The target was the LytTR family transcriptional regulator from Spirosoma validum.

Target sequence: MDTINLPGFSRPILLNDILWLKGEATYTRIYYKDGSYAMVTKPLNYFDQYVVFIRVHRSAIVNSMYVHGIVKDNPRSMKLQLSTGDLIGVSRVYHQLISDMFSSK

Starting minibinder: QKKKKKEELIKEYKFYINEYAKLAKYYYKVKALLAAAIAEEKKKDHKKKSKKHIKRLSEFMRMYRRKYKKAQKLYKKYKRLLKEALQ

This is the structural model for those sequences.
């Protein structure tokens, strides 16, 4: 059971509770599976150290455990669909890597 | 009950093995992409290359190298746990 210790939290947060992370300047917004969120005074790249978190955009990290699939609106656009139905945009530099990772068959 | 819990552990271990294999492959490719970007920047004429850009790319490359190594370690851990659980 993997956890993370963050400023402003009295107890470690379960990584499995985190759906995805959005960078907002010097802060990170943590989106939970239940639809709630929290703000922490850590930059988004602080969370790159956790193996289950994958960077898909300059301002977005997703929890790989909750990736449902890939949605392509056109050849130049890719989004990850999370288990909750949320759609997270993928930067073009990551398109091939994300396709290799989540559409392997 | 012991059998049911053991079967749940085996399913969990198989899931993590697959996920960490995917993550290791992804992180290795991102690290390789960053290494190529650094090499390209270093080839530029002295007037055009940015030492600050190279430093930033190098920091990211080292970070993804660490993520790659951690994913491999976790992959190996769960492969061992699965082998033990099947004995």
């Amino acid at each position: 059971m993997d956890t993370i210790n963050l400023p402003g939290f009295s107890r470690p947060i379960l990584l499995n509770d985190i759906l995805w992370l959005k960078g907002e300047a010097t802060y990170t917004r943590i989106y939970y599976k239940d639809g709630s969120y929290a703000m922490v005074t850590k930059p988004l790249n602080y969370f790159d150290q956790y193996v289950v978190f994958i960077r898909v955009h300059r301002s977005a990290i997703v929890n790989s455990m909750y990736v449902h699939g890939i949605v392509k609106d056109n050849p130049r656009s890719m989004k990850l669909q999370l288990s909750t139905g949320d759609l997270i945009g993928v930067s073009r530099v990551y398109h091939q890597l994300i396709s290799d990772m989540f559409s392997s068959k | 009950q012991k059998k049911k819990k053991k079967e749940e552990l085996i399913k969990e271990y198989k899931f993590y093995i697959n996920e960490y294999a995917k993550l290791a492959k992804y992180y290795y490719k991102v690290k390789a992409l960053l290494a190529a970007a650094i090499a390209e920047e270093k080839k530029k004429d002295h007037k055009k290359k940015s030492k600050k850009h190279i430093k930033r790319l190098s920091e990211f490359m080292r970070m993804y190298r660490r993520k790659y190594k951690k994913a491999q370690k976790l992959y190996k851990k769960y492969k061992r746990l699965l082998k033990e659980a099947l004995q």

Every structure and binding outcome here came from computation, not from experiment.

## Mutant 1: Y20R/Y64R

The Y20R/Y64R substitutions reduced predicted affinity relative to the starting design, the first incumbent. A tyrosine on each of the binder's two helices became a flexible, positively charged arginine. Neither design had a reliably modelled position on the target, so contacts could not explain the loss.

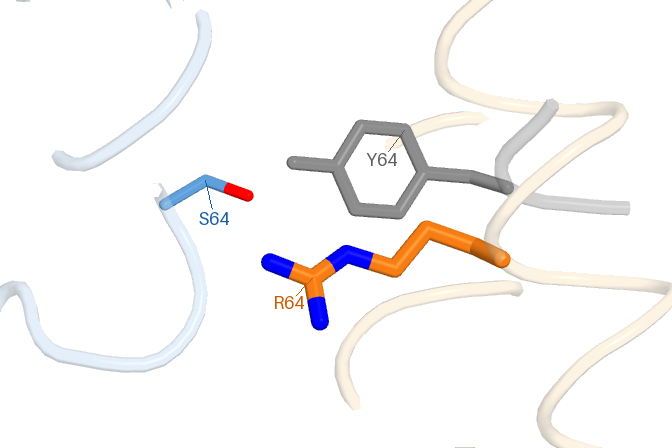
Y64R near target S64, with the old binder laid onto the new pose; in close-ups, old side chains are gray, new ones orange and target residues blue. These views use one predicted model apiece and draw its polar contacts as dashes; the text goes by what most predictions agree on, which may be fewer bonds.

## Mutant 2: F15L/A71R

For F15L/A71R, the predicted binding outlook was negative. The first helix gave up an aromatic ring and the second gained a long, charged side chain. The binder's placement remained uncertain.

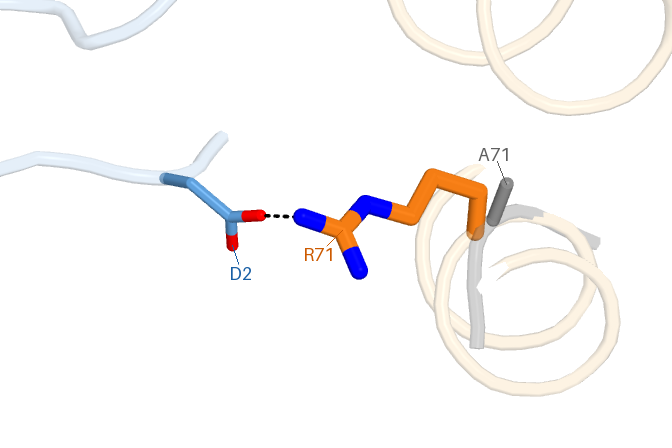
A71R near target D2, with the old binder laid onto the new pose.

## Mutant 3: L23Y/Y64E/L74V

L23Y/Y64E/L74V was a predicted regression from the incumbent. It added a ring on the first helix, while the second traded a ring for an acid and had a leucine shortened. No dependable interface emerged.

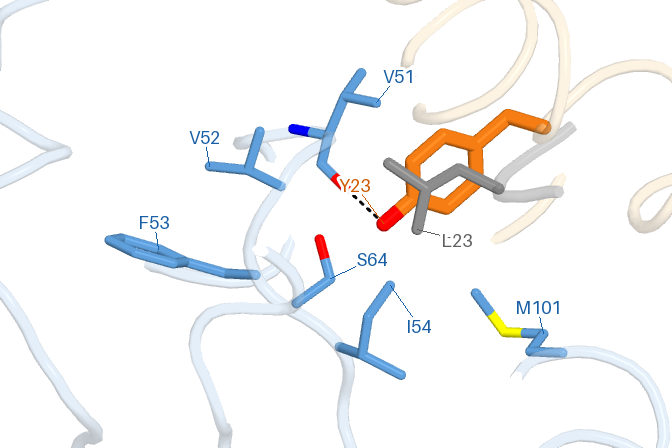
L23Y with target V51, V52, I54 and M101.

## Mutant 4: L23W/Y27F

In the L23W/Y27F mutant, the binder's modelled hold on the target was weaker. Neighboring turns of the first helix gained a bulky indole and lost a hydroxyl. This oilier surface still found no convincing fit.

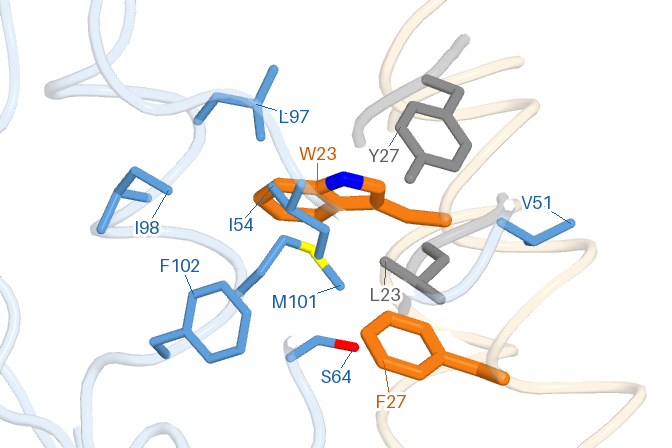
L23W/Y27F with target V51, I54, L97 and M101.

## Mutant 5: Y20E/K70S

Introduced into the incumbent, Y20E/K70S produced a loss in predicted binding. Both mutations made the binder less positive, but without a trustworthy complex, the loss could not be tied to charge.

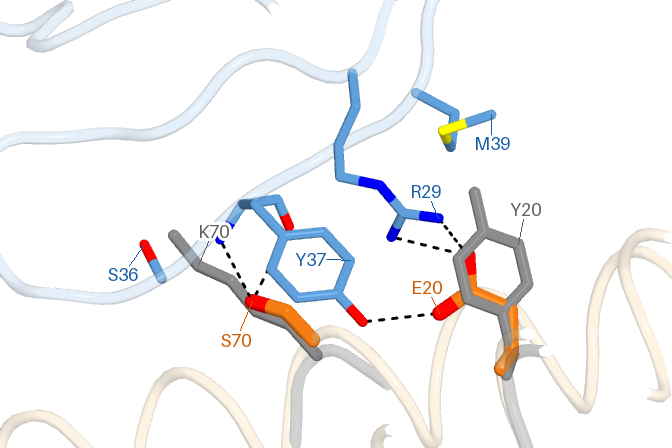
Y20E/K70S near target R29, Y37 and M39, with the old binder laid onto the new pose.

## Mutant 6: L23W/K29V/L33F

Here L23W/K29V/L33F lowered predicted binding. Tryptophan returned at binder position 23, this time with a lysine turned hydrophobic and another ring farther along the helix. The docking stayed unresolved.

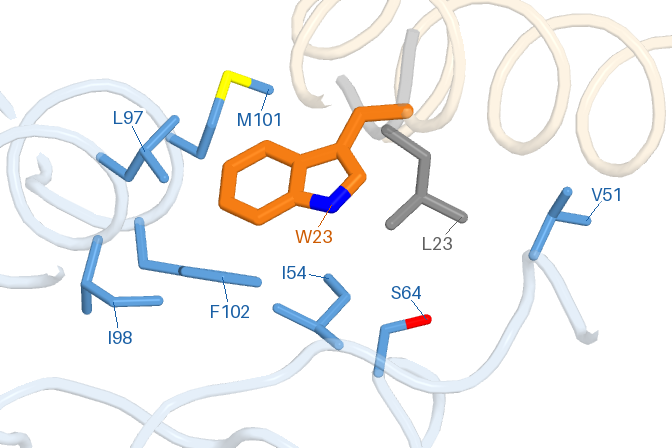
L23W with target V51, I54, M101 and F102.

## Mutant 7: E19K/Y27R/K29L

The E19K/Y27R/K29L substitutions reduced computed affinity. They reversed one charge on the first helix, added another and removed a third, leaving no credible contacts to interpret.

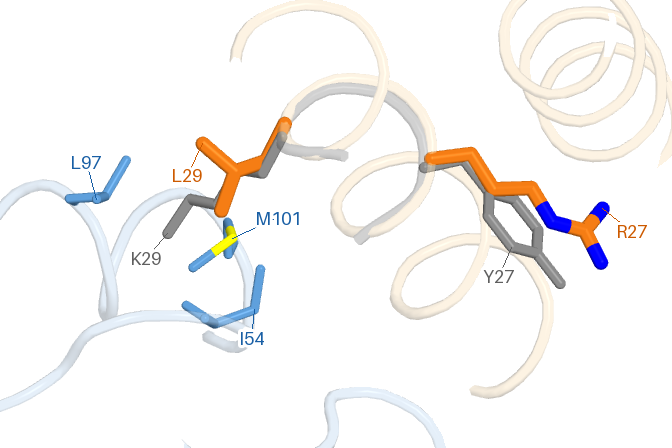
Y27R/K29L near target I54, L97 and M101, with the old binder laid onto the new pose.

## Mutant 8: Y64F/A71V

The modelled binding outlook for Y64F/A71V was unfavorable. Both mutations made the second helix more hydrophobic, and valine generally suits helices less well than alanine. The cause was unclear, as the binder remained poorly placed.

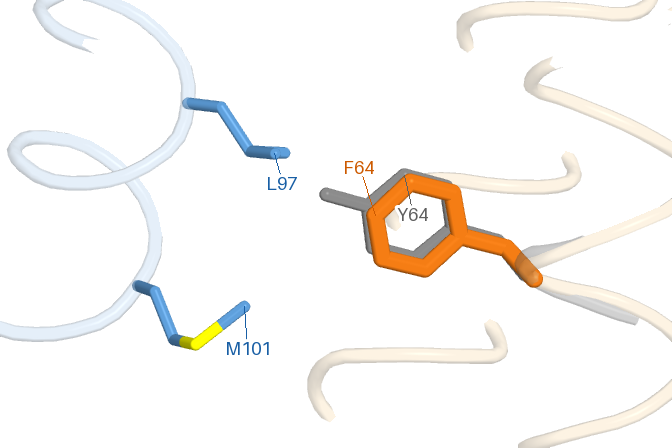
Y64F near target L97 and M101, with the old binder laid onto the new pose.

## Mutant 9: L23V/L74D

L23V/L74D marked a computed step back from the incumbent. Two helix-friendly leucines became poorer helix formers, one of them charged. That may have strained the binder, though no reliable complex supported the idea.

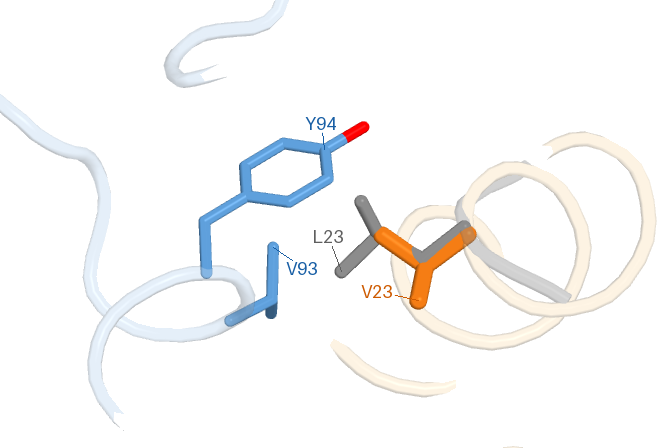
L23V near target V93 and Y94, with the old binder laid onto the new pose.

## Mutant 10: Y20P/Y27F

With Y20P/Y27F, the binder's predicted grip was weaker. Proline lacks the backbone hydrogen that a helix uses to hold itself together, making it a plausible culprit. The binding geometry was too uncertain to say more.

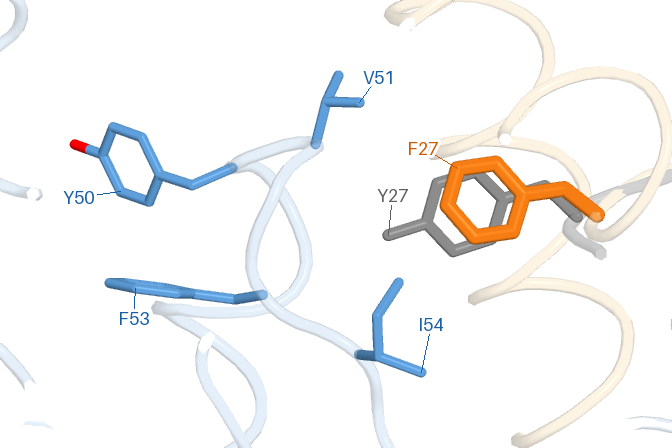
Y27F with target Y50, V51, F53 and I54.

## Mutant 11: K22H/L23F/L74I

Added to the incumbent, K22H/L23F/L74I produced a loss in computed binding. It put adjacent rings on the first helix and shifted a side-chain branch on the second. No clear interface appeared, and the starting design stayed the incumbent.

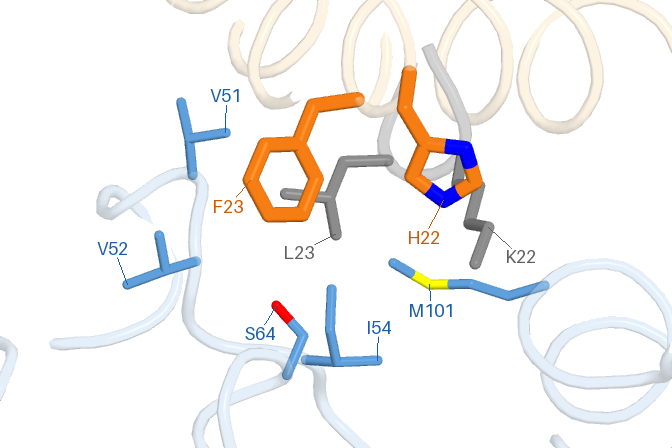
K22H/L23F with target V51, V52, I54 and M101.

## Mutant 12: A35K/M63L

Here A35K/M63L raised predicted binding sharply and became the incumbent. The binder now had a well-defined position on the target. Its L63, on the second helix, rested against target D48 and Q49, while K35, on the first, made no lasting contact.

Leucine is branched and less flexible than methionine, and may have fitted better against this helical patch. However, K35 could have helped indirectly, and neither mutation was tested alone.

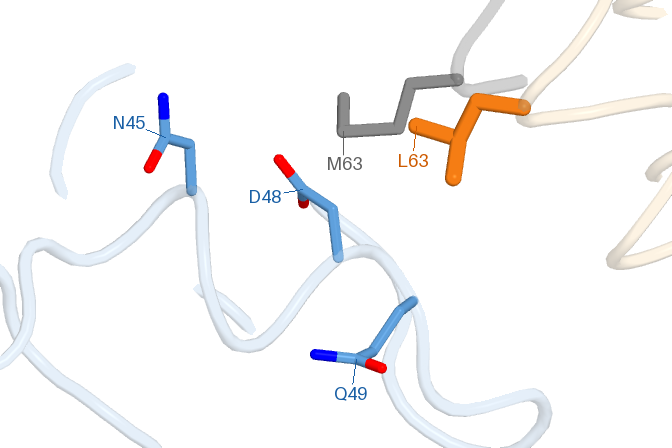
M63L with target N45, D48 and Q49.

## Mutant 13: Y20H/Y28K/K29G

The Y20H/Y28K/K29G substitutions, all on the first helix, reduced predicted affinity. Binder Y20 had lain against target V52 and M65, whereas the smaller histidine only grazed V51. Binder K29 had formed a salt bridge with target D100, while glycine merely brushed L97. Position 28 made no consistent contact either way.

Binder K22 picked up a contact with target M101, but losing the charge pair and placing a flexible glycine in a helix may have outweighed it.

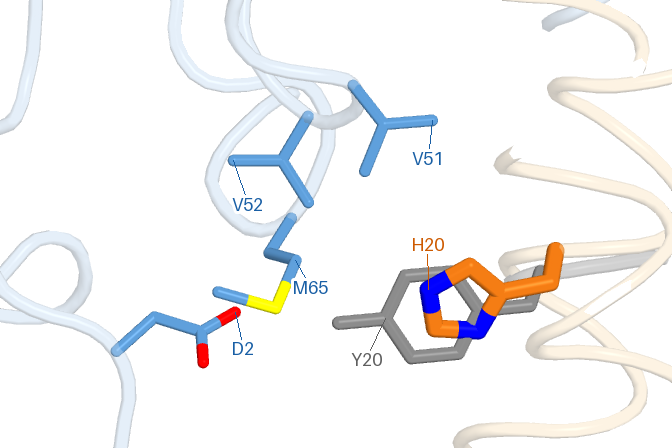
Y20H with target D2, V51, V52 and M65.

## Mutant 14: E19Q/K70V

For E19Q/K70V, the predicted binding outlook was positive, and both mutations joined the incumbent. Binder Q19 kept the glutamate's contact with target M65 and added a hydrogen bond to the backbone of target S64. Glutamine's neutral amide can donate hydrogen bonds, which a charged glutamate cannot, so it may have suited this loop better.

Binder V70 touched target V51 as the lysine had, now with a wholly nonpolar side chain. Either mutation could explain the gain, which came despite binder L23 losing contact with target V52.

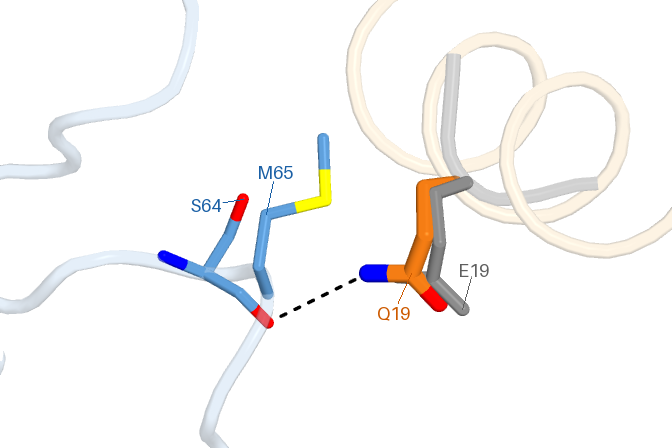
E19Q with target S64 and M65.

## Mutant 15: Y26P/L63M

Y26P/L63M was a large predicted regression from the incumbent. Binder Y26 had covered the target's hydrophobic I54, L97 and M101, but proline reached only D100 and M101. Restoring methionine at binder position 63 kept the contact with target D48 and dropped Q49.

The changes spread. Binder Y20 left target M65, binder L33 left target L97, and binder Y27 lost its hydrogen bond to the backbone of target F53. New contacts from binder Y16, L23 and Y27 did not compensate. Proline may have distorted the first helix, although the reversal at 63 could also have contributed.

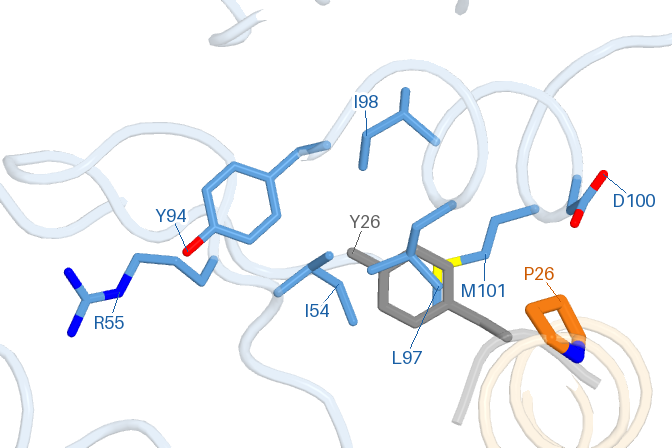
Y26P with target I54, L97, D100 and M101.

## Mutant 16: Y16M/L23T/K67V

In the Y16M/L23T/K67V mutant, the binder's modelled hold was far weaker, and its placement became unreliable. In the incumbent, binder Y16 had touched target M65, and binder L23 target M101. Binder K67, on the second helix, had leaned on target D48 and hydrogen-bonded to the backbone of D48, Y50 and F53.

Lysine's charged tip suits a cluster of backbone oxygens, and valine has neither its reach nor its donors. That probably mattered, but the other mutations also trimmed contacting side chains.

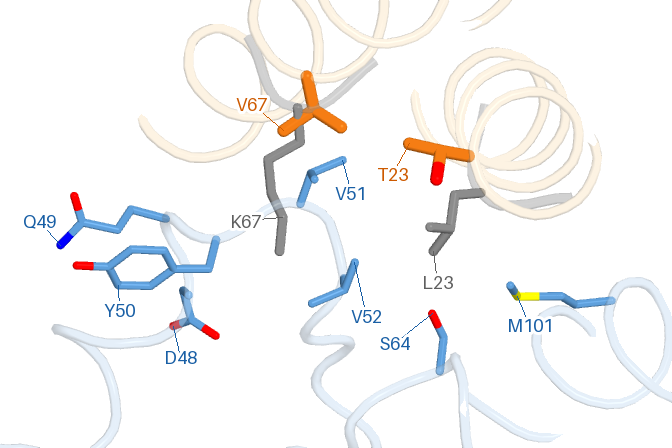
L23T/K67V near target D48, Y50, V51 and M101, with the mutant laid onto the incumbent's pose.

## Mutant 17: Y27F/K67A

Introduced into the incumbent, Y27F/K67A produced a steep loss in predicted binding, leaving no dependable complex. Binder Y27 had sat against target V51 and I54 while hydrogen-bonding to the backbone of V51 and F53. Phenylalanine kept the ring but lacked the hydroxyl, and alanine removed the lysine's amine. Together they probably stripped the polar anchors from this stretch of target backbone.

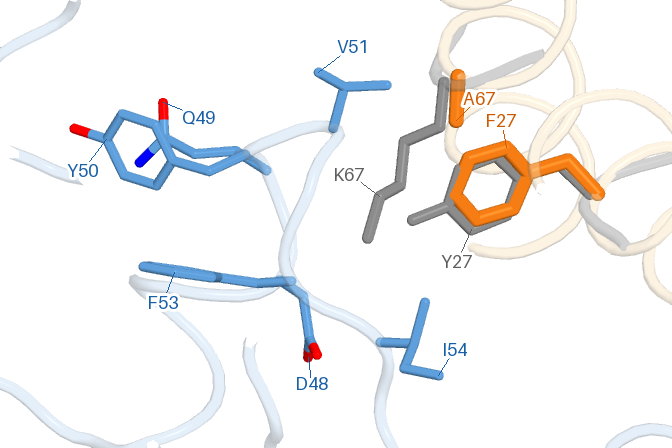
Y27F/K67A near target D48, Y50, V51 and F53, with the mutant laid onto the incumbent's pose.

## Mutant 18: K22Y/Y27W/K67Y

Here K22Y/Y27W/K67Y lowered predicted binding greatly, and the docking again became uncertain. Binder K22 had rested on target M101, while Y27 and K67 had held the target backbone. Tryptophan and tyrosine can donate hydrogen bonds, but their rigid rings place the donors differently. Geometry therefore seemed to matter, though the added bulk at 22 could share the blame.

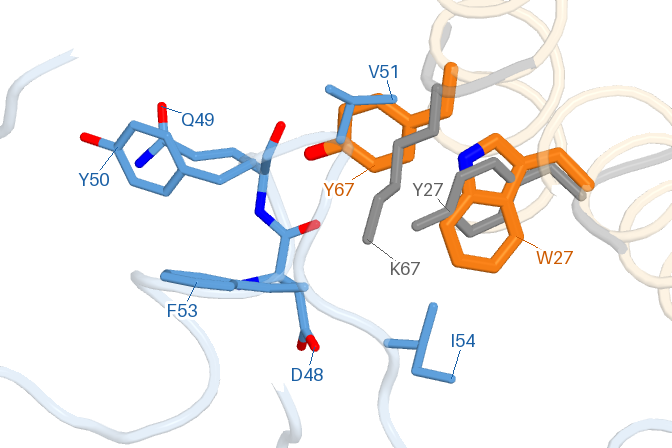
Y27W/K67Y near target D48, Y50, V51 and F53, with the mutant laid onto the incumbent's pose.

## Mutant 19: Y20H/Y26L/A85V

The Y20H/Y26L/A85V substitutions enhanced predicted affinity and were all kept. The binder shifted on the target. Its H20 hydrogen-bonded to target D2, replacing the tyrosine's contact with M65. Binder L26 retained target M101 but gave up I54 and L97, and position 85 still had no persistent contact.

Binder E12 and Y16 now reached target M1, with E12 hydrogen-bonding to its backbone. Meanwhile, binder Y16 and Q19 left target M65, and binder L23 left target M101. Engaging the target's N-terminus may have repaid those losses. Y20H had also appeared in the losing mutant 13, so any benefit may depend on the accompanying mutations.

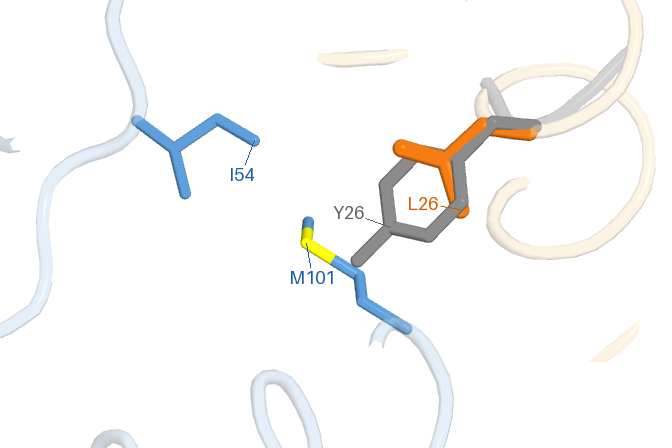
Y26L near target I54 and M101, with the old binder laid onto the new pose.

## What the predictions favored

Mutant 19 was the best design overall, with a confidently modelled interface and far stronger predicted binding than the start. It carried E19Q/Y20H/Y26L/A35K/M63L/K70V/A85V.

Final sequence: QKKKKKEELIKEYKFYINQHAKLAKLYYKVKALLKAAIAEEKKKDHKKKSKKHIKRLSEFMRLYRRKYKVAQKLYKKYKRLLKEVLQ

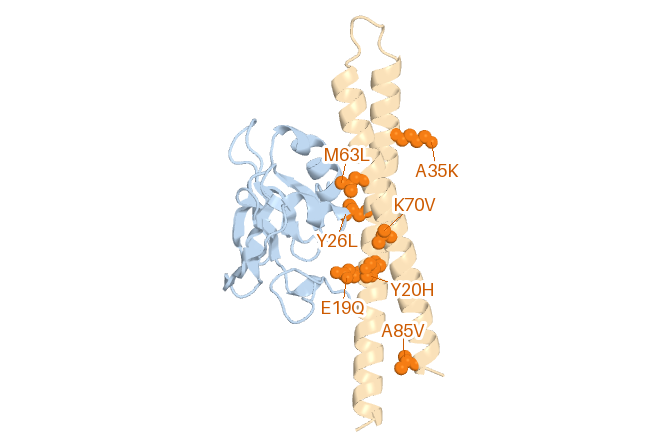
The final complex, with the target pale blue, the binder pale orange and side chains that differ from the start shown as orange spheres.

The predictions favored well-placed hydrogen-bond donors along the target's backbone from D48 to F53. In the final model, binder K67 bonded to target D48, Y50 and F53, and binder Y27 to target V51. Every replacement at either position lost predicted binding, though always alongside other mutations.

They also favored nonpolar cover for the target's C-terminal helix. Binder L26, V30 and Y64 met target M101, binder F60 and Y64 met target L97, and F60 also reached target Y94. Nearby, binder L23 covered target V51 and V52, and binder F15 covered target M65. Leucine at binder position 63 accompanied the largest gain, although it was not among the final model's main contacts.

Polar groups suited the edges. Binder E12 hydrogen-bonded to target M1, binder Y16, H20 and Y78 to target D2, binder Q19 to target N16, and binder K29 to the backbone of target D100.

The predictions argued against proline or glycine within the first helix, and against trading the binder's Y27 and K67 for side chains that lack their donors or put them somewhere else.